# Mutating a minibinder against a HEPN domain-containing protein

The target was a HEPN domain-containing protein from Pseudomonadaceae.

Target sequence: MTDIPYQPLFAEPTEDCQREDPFSGPMGFMLGGMFVPTRLELSRQYFDAANLLLDAIKKQRIEDYALTNPALFLFRHALELVLKAILERRPGGAPAGHDLAVLLEHLQGFARDRFNQDVPAWVASRIEEFAAIDPGSTAFRYGKDRYDGKGSKPTSIPEEVYVGLPHLQAVMEELYTALAHAAGRMDNR

Starting binder sequence: MSDMEELRELAAELLAGPEDPEELIERIREVVERIEEEGDEDEHEEAAFLTSLTSGPIARRLARRR

A model of the two together, with the target as the first chain:
């Protein structure tokens, strides 16, 4: 009996892995070092990934919505990152936490302190709605806790809510684009 | 009235749902150009904040209704 040799997850590049093909594209990608994205760039990656998942669901007419929780997690993380990208302009920098409601409070404070302005209600309300279904950033990361149906419900599981995909994409596009544009322009371009 | 004060008023008017948001957006662009040319760093940052959060996606939606 021949043992199968161990294959490491991250192997040294081979000639095939480094080959570029104009029709097939690259055979790999680089991580780390000079390839680490800025926070704003990373937020765009998560936002685009969520949209690709939702577009795939819509095109394939997947009836069980198997990818909706991953897509919502990716949207949620894009919002966290873009909010932090704006808040990096504060003297103390971006806050460390992950809670969207807390990040919104920081954004309100930043706008009030720096500009004597409120965050527009349409921005604040959409972030509050998302925060309400994802307290503590855990709702879409982990599966349903064990539940026997006999009493109190787990506090980390959101109530049932209908999510229309074209509507979600439209309102998230408006929200993310505004926040990302603000972050990019304030970055002194 | 200063350019920054004008921008704040135009942004507030845009958020209130004006009858002709395209005209308001163009006036905002003109004021922002003056702020970018003549304003200090604090004014540039405030203009970026206001225009990004008040005139972008909401203004495009309002313009489509016309």
């Amino acid at each position: 009996m021949t043992d199968i040799p161990y294959q490491p997850l991250f192997a040294e590049p081979t000639e095939d892995c480094q080959r570029e093909d104009p029709f097939s594209g690259p055979m790999g990608f680089m991580l780390g070092g000079m390839f680490v994205p800025t926070r704003l760039e990373l937020s765009r990656q998560y936002f685009d990934a969520a949209n690709l998942l939702l577009d795939a669901i819509k095109k394939q007419r997947i009836e069980d919505y198997a990818l909706t929780n991953p897509a919502l997690f990716l949207f949620r993380h894009a919002l966290e990152l873009v909010l932090k990208a704006i808040l990096e302009r504060r003297p103390g920098g971006a806050p460390a936490g992950h809670d969207l409601a807390v990040l919104l409070e920081h954004l309100q404070g930043f706008a009030r302190d720096r500009f004597n302005q409120d965050v527009p209600a349409w921005v604040a309300s959409r972030i509050e709605e998302f925060a309400a279904i994802d307290p503590g950033s855990t709702a879409f990361r982990y599966g349903k806790d064990r539940y026997d149906g006999k009493g109190s419900k787990p506090t980390s599981i959101p109530e049932e809510v209908y999510v229309g995909l074209p509507h979600l994409q439209a309102v998230m596009e408006e929200l993310y684009t505004a926040l990302a544009h603000a972050a990019g322009r304030m970055d002194n371009r | 009235m200063s350019d920054m004060e004008e921008l704040r008023e135009l942004a507030a008017e845009l958020l209130a749902g004006p009858e002709d948001p395209e005209e308001l957006i163009e006036r905002i662009r003109e004021v922002v150009e003056r702020i970018e040319e003549e304003g200090d760093e604090d004014e540039h940052e405030e203009a970026a904040f206001l225009t990004s959060l008040t005139s972008g996606p909401i203004a495009r939606r309002l313009a489509r209704r016309r």

All structures and outcomes here were computed predictions, and no binding was measured.

## Mutant 1: F49M and L50E

The mutations F49M and L50E, both in the binder's third helix, gave a design inferior by the score. Phe49 had rested against the target's Ala111, Phe115 and Met186, and Leu50 against its Gln117, but the mutant could not be placed reliably. Removing an aromatic ring from a hydrophobic patch and adding a charge beside it could each have hurt. The starting design remained the incumbent, the best so far.

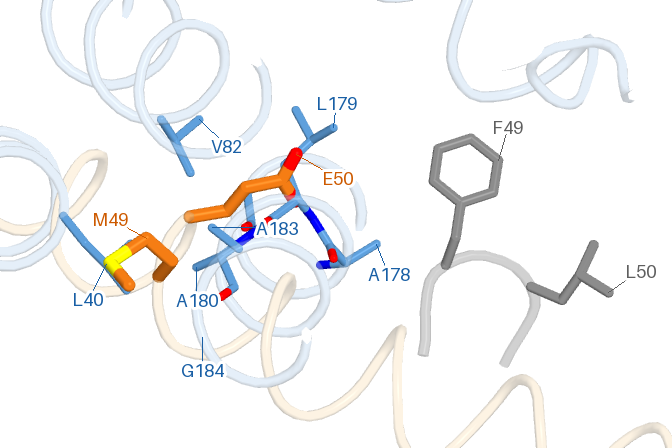
F49M and L50E laid onto the earlier pose, with old side chains gray, new ones orange and target residues, including Val82, Leu179 and Ala183, blue. In every panel, a dashed line is a polar contact in that particular model; the discussion ignores those that don't recur across predictions.

## Mutant 2: D40S and E41D

Combining D40S with E41D proved superior by the score. Binder position 40 lay in a loop and position 41 in the third helix, and neither touched the target consistently before or after, so the contacts did not explain the gain. Serine and aspartate often stabilize the start of a helix, which might have mattered here. Both mutations were carried forward in the new incumbent.

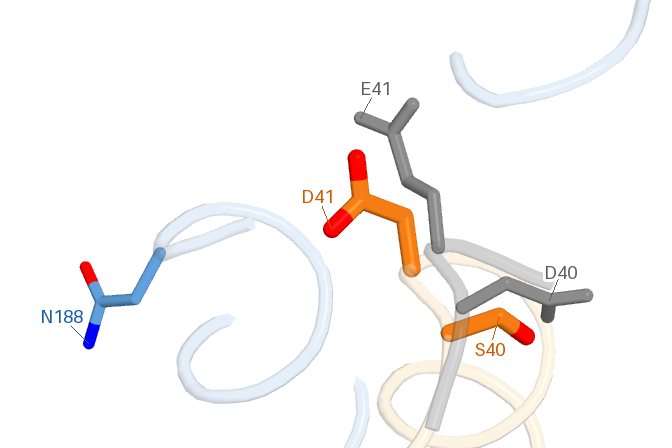
D40S and E41D, shown with the target's Asn188.

## Mutant 3: H44Q and G56F

By the score, the third-helix pair H44Q and G56F was inferior to the incumbent. His44 had grazed the target's Arg189, whereas Gln44 found no lasting partner. Gly56 had only brushed the target's Trp122, while Phe56 lay against both that residue and Glu174. Meanwhile, the binder's Pro57 lost its packing on Trp122. The new ring may have displaced a useful contact, although this mutant alone could not separate the two mutations. The pair was not kept.

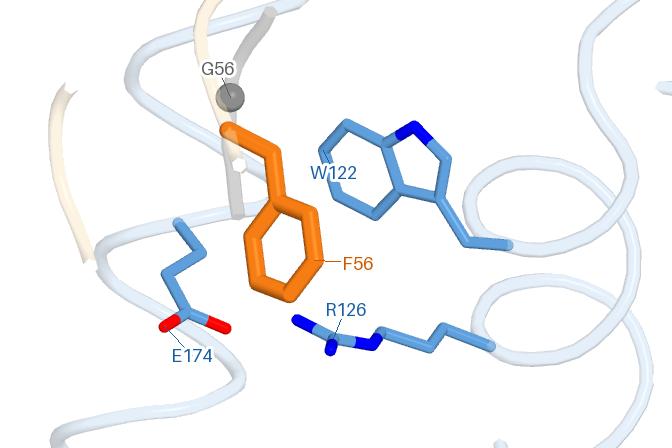
G56F with the target residues Trp122, Arg126 and Glu174.

## Mutant 4: H44Q and T51S

Pairing H44Q with T51S produced a mutant far inferior by the score. In the incumbent's third helix, Thr51 had formed a hydrogen bond to the target's Arg185, and His44 had lightly touched its Arg189. No dependable binding arrangement emerged afterward. Serine keeps threonine's hydroxyl but lacks the methyl group that helps orient it, so the hydrogen bond may have suffered, though Gln44 could also have been responsible.

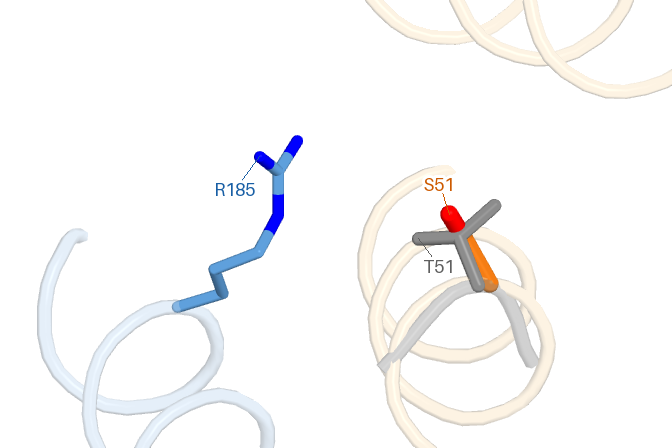
T51S beside the target's Arg185.

## Mutant 5: H44Q and I58V

The mutant carrying H44Q and I58V came out inferior by the score. Gln44 skimmed the target's Arg189 much as histidine had, and binder position 58, farther along the third helix, made no persistent target contact with either side chain. The contacts therefore offered no explanation. Valine's smaller volume might have affected the binder's own packing.

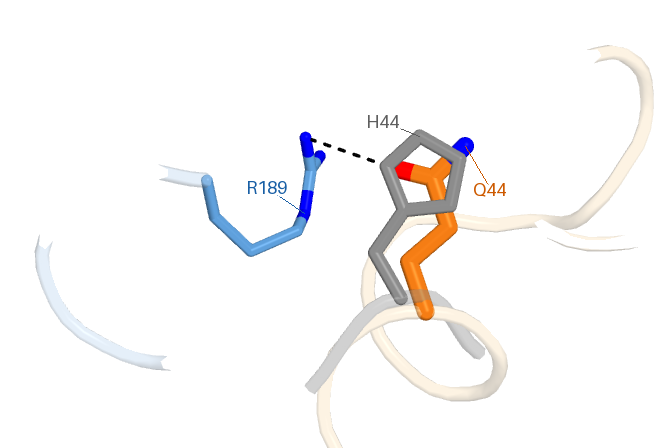
H44Q with the target's Arg189.

## Mutant 6: E46Q and T51I

With E46Q and T51I in the third helix, the design was inferior by the score. Gln46 preserved the packing that Glu46 had made against the target's Phe115, but Ile51, lacking a hydroxyl, gave up the hydrogen bond to its Arg185. Elsewhere, binder Arg8 gained a hydrogen bond to the backbone of target Phe115, while binder Phe49 lost contact with target Phe110. The losses plausibly outweighed the gain, and the incumbent stayed.

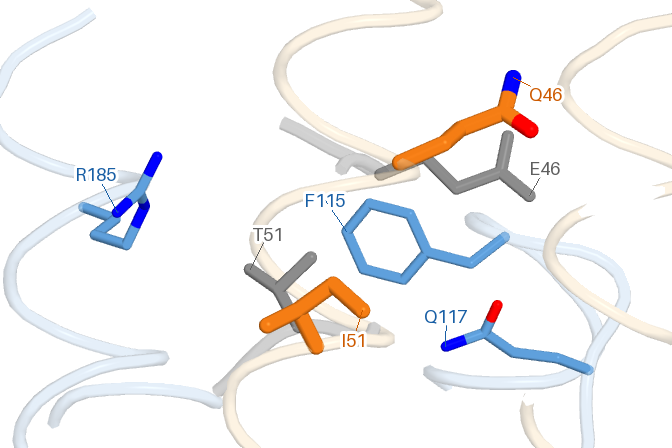
E46Q and T51I with the target's Phe115, Gln117 and Arg185.

## Mutant 7: A48D

The single mutation A48D was far inferior by the score. Ala48, in the third helix, had fitted against the target's Arg185 and Met186, and with aspartate the binder's placement became uncertain. An acid near an arginine can look like an easy salt bridge, but arginine also offers a nonpolar stem for packing. This spot probably suited a methyl group better than a larger, charged group that is costly to remove from water.

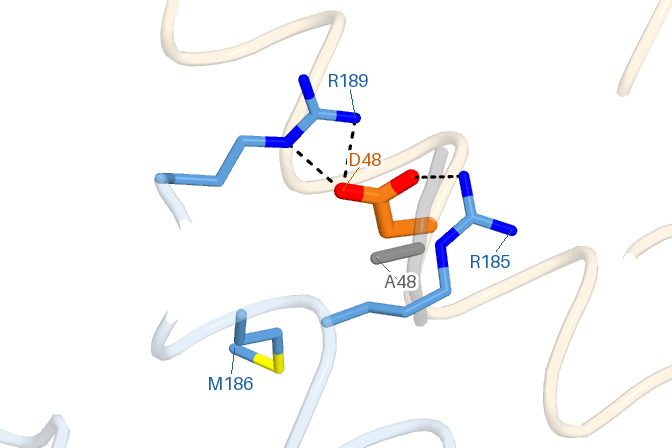
A48D with the target's Arg185, Met186 and Arg189.

## Mutant 8: H44F and E46R

Introducing H44F and E46R left the design inferior by the score. His44 had made glancing contact with the target's Arg189 and Glu46 had leaned on its Phe115, but the mutant's modelled complex was too uncertain to interpret. Reversing the charge at position 46 may have been unfavorable near the target's Arg114, though the effect of Phe44 could not be separated from it.

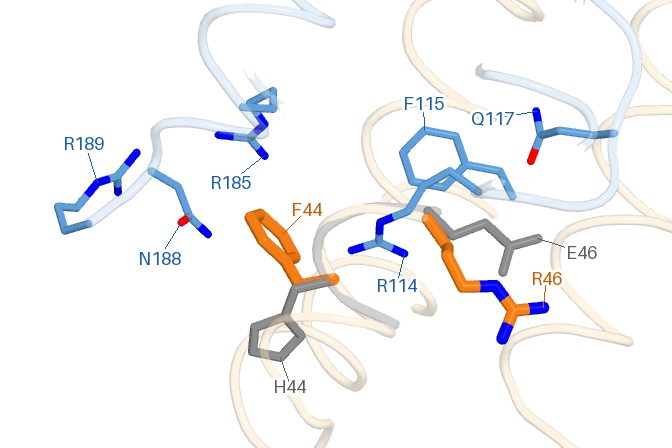
H44F and E46R with target residues including Arg114, Phe115, Arg185 and Arg189.

## Mutant 9: G56F

On its own, G56F was far superior by the score. Where glycine had scarcely reached the target's Trp122, the phenyl ring settled against its Thr177, Ala178 and His181. The binder's Leu53 gained packing on target Val123, and its Arg60 formed a salt bridge with target Glu173. Binder Arg61 also came close to target Arg126, a potentially repulsive pairing.

The ring probably covered helical surface that glycine had left open, and replacing a flexible glycine may also have steadied the third helix. Mutant 3 differed from this one only by H44Q, yet its ring lay elsewhere, which showed how one mutation can mask the value of another. G56F joined D40S and E41D in the new incumbent.

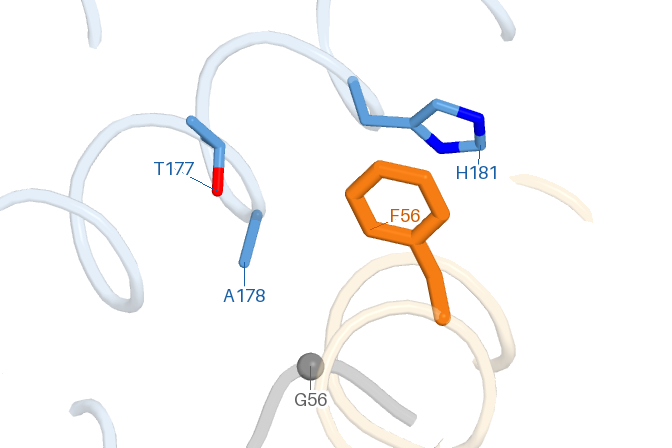
G56F with the target's Thr177, Ala178 and His181, the old binder laid onto the new pose.

## Mutant 10: L50A

Shortening a third-helix side chain through L50A made the design far inferior by the score. Leu50 had only marginal contact with the target's Gln117, yet the alanine mutant had no trustworthy placement. That slight contact hardly accounted for so large an effect. Leucine may instead have supported the binder's fold or its neighboring interface residues.

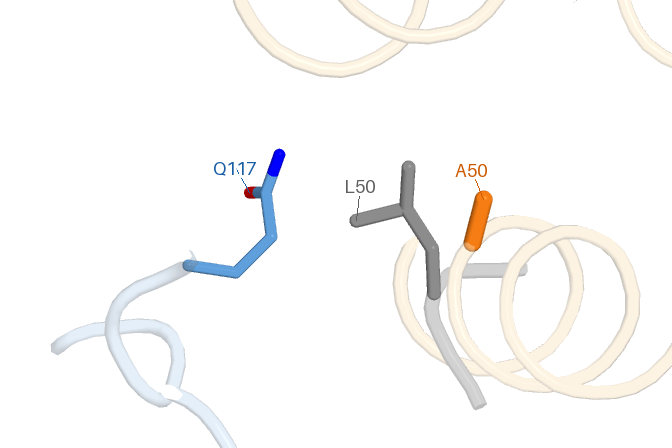
L50A laid onto the earlier pose, with the target's Gln117.

## Mutant 11: H44Q and F56G

Together, H44Q and the reversion F56G were far inferior to the incumbent by the score. Gly56 lost the ring's packing against the target's Thr177, Ala178 and His181. His44 had by now packed against target Arg189, which Gln44 merely grazed.

Other contacts shifted too. Binder Arg60 switched its salt bridge from target Glu173 to Glu174, and binder Thr51 regained its hydrogen bond to target Arg185, while the binder's Arg8 and Ala48 lost the target's Gln117 and Met186, respectively. Given mutant 9, removing the ring was probably a major cost, and Gln44 may have added to it.

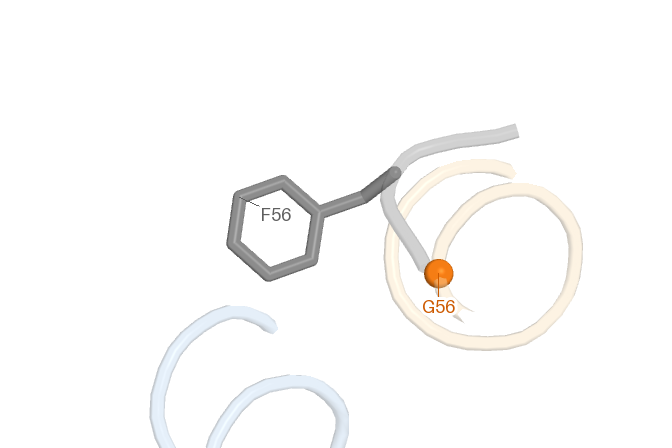
F56G with the old binder laid onto the new pose and no target residue near enough to draw.

## Mutant 12: L53I

By the score, L53I was far inferior. From the third helix, Leu53 had nestled among the target's Pro120, Val123, Ala178 and Leu179, with a hydrogen bond from its backbone to target Trp122. Ile53 retained only Pro120 and Val123, and binder Phe49 also lost target Phe110. Isoleucine has the same atoms as leucine but branches nearer the backbone, so this pocket appeared to select for shape as well as hydrophobicity.

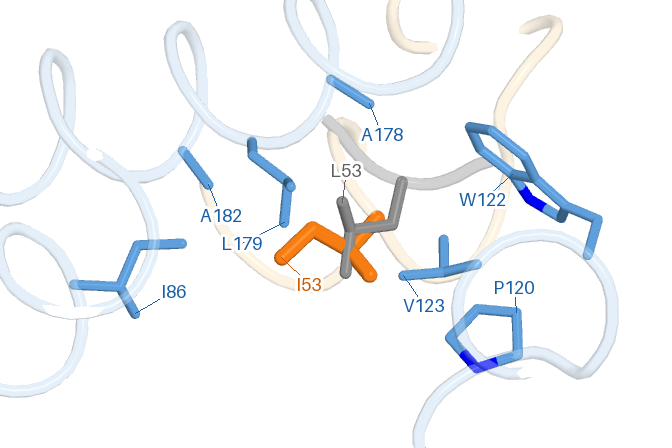
L53I among target residues including Pro120, Trp122, Val123, Ala178 and Leu179.

## Mutant 13: L53E and R60Q

The combination of L53E and R60Q turned out far inferior by the score. Leu53 had occupied the target's hydrophobic pocket and Arg60 had paired with its Glu173, but no reliable complex was predicted for the mutant. Burying a carboxylate among nonpolar groups was probably costly, and neutral glutamine could not preserve a salt bridge. Their separate shares remained unknown.

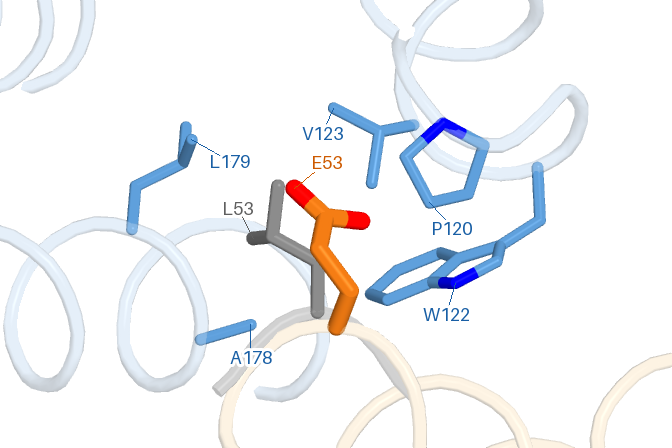
L53E laid onto the earlier pose, with the target's Pro120, Trp122, Val123, Ala178 and Leu179.

## Mutant 14: P57S

The mutation P57S yielded a design far inferior by the score. Pro57 had lain against the target's Trp122, and with serine the binder's position was uncertain. Although proline often disrupts helices, its ring can stack well on an aromatic face. Serine may have sacrificed both that fit and a backbone shape that suited this part of the third helix.

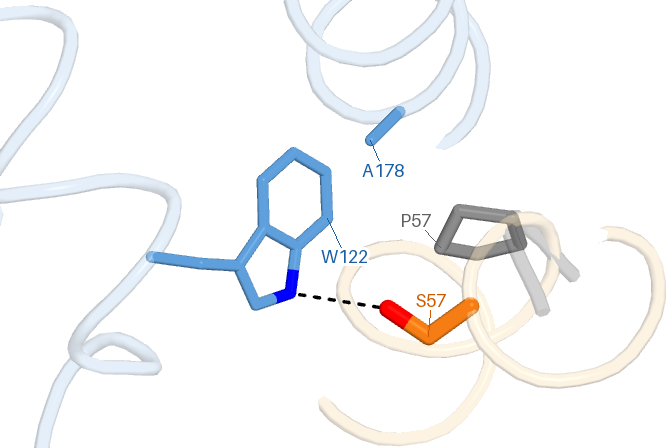
P57S with the target's Trp122 and Ala178.

## Mutant 15: S52N

With S52N, the mutant was far inferior by the score. Ser52, in the third helix, had sat snugly against the target's His181 and Ala182, hydrogen bonding to the former and to the backbone of the latter. The asparagine version could not be positioned with confidence. Asparagine can also form hydrogen bonds, but its longer, bulkier side chain probably did not fit so close to the target helix.

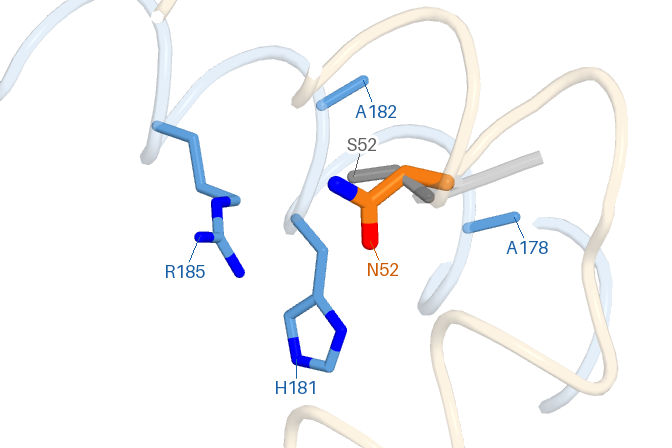
S52N with the target's Ala178, His181, Ala182 and Arg185.

## Mutant 16: D42E and L50I

The third-helix mutations D42E and L50I left the design about level with the incumbent by the score. Asp42 and Leu50 had just brushed the target's Phe115 and Gln117, respectively, and neither replacement held a steady contact. Binder Glu45 gained packing on target Arg114, while binder Leu53 lost target Leu179. Set beside L50A and the pair containing L50E, this suggested that hydrophobic bulk mattered more at position 50 than touching the target. Neither mutation was kept.

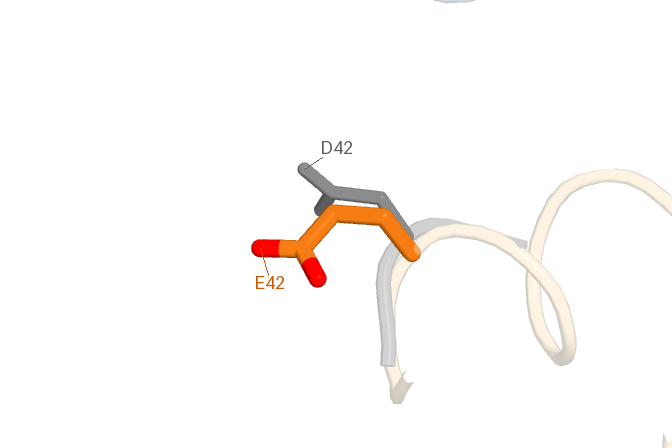
D42E, with no target residue close enough to be drawn.

## The resulting design

The best design overall was mutant 9, carrying D40S, E41D and G56F. It was far superior to the start by the score, and its interface was predicted with confidence.

Final binder sequence: MSDMEELRELAAELLAGPEDPEELIERIREVVERIEEEGSDDEHEEAAFLTSLTSFPIARRLARRR

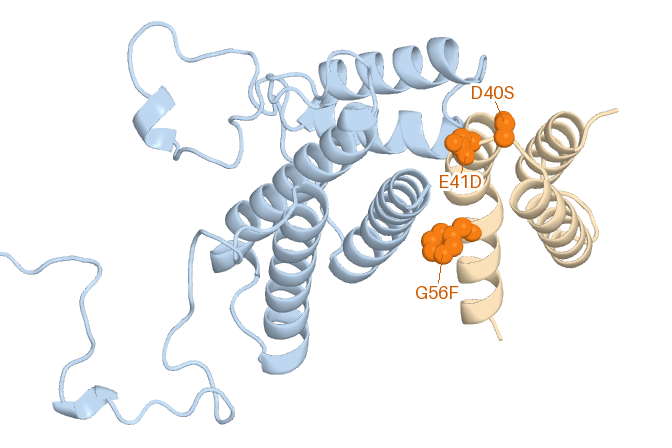
The whole final complex, with the target pale blue, the binder pale orange and the side chains changed from the start as orange spheres.

## What the predictions favored against this target

The predictions favored a third helix with well-fitted nonpolar side chains. The binder's aromatic Phe49 covered the target's Phe110, Ala111, Phe115 and Met186, and its Leu53 filled the target pocket of Pro120, Val123, Ala178 and Leu179. Binder Pro57 met target Trp122. Phenylalanine at position 56, lying on the target's Thr177, Ala178 and His181, was the only improvement traced to a single mutation.

Where the helices came close, small binder residues were preferred: alanine at 48 and a hydrogen-bonding serine at 52. Around this core, modelled salt bridges joined binder Glu36 to target Arg185, binder Glu45 to target Arg89 and Arg114, binder Arg60 and Arg64 to target Glu173, and binder Arg61 to target Glu174, though none was tested alone. The predictions also favored keeping the binder's His44, a bulky aliphatic residue at 50, and Ser40 with Asp41.

The changes to avoid, by these predictions, were larger polar side chains at 48 or 52, isoleucine at 53, alanine at 50, serine at 57, glutamine at 44 and, probably, any charge within the hydrophobic patch.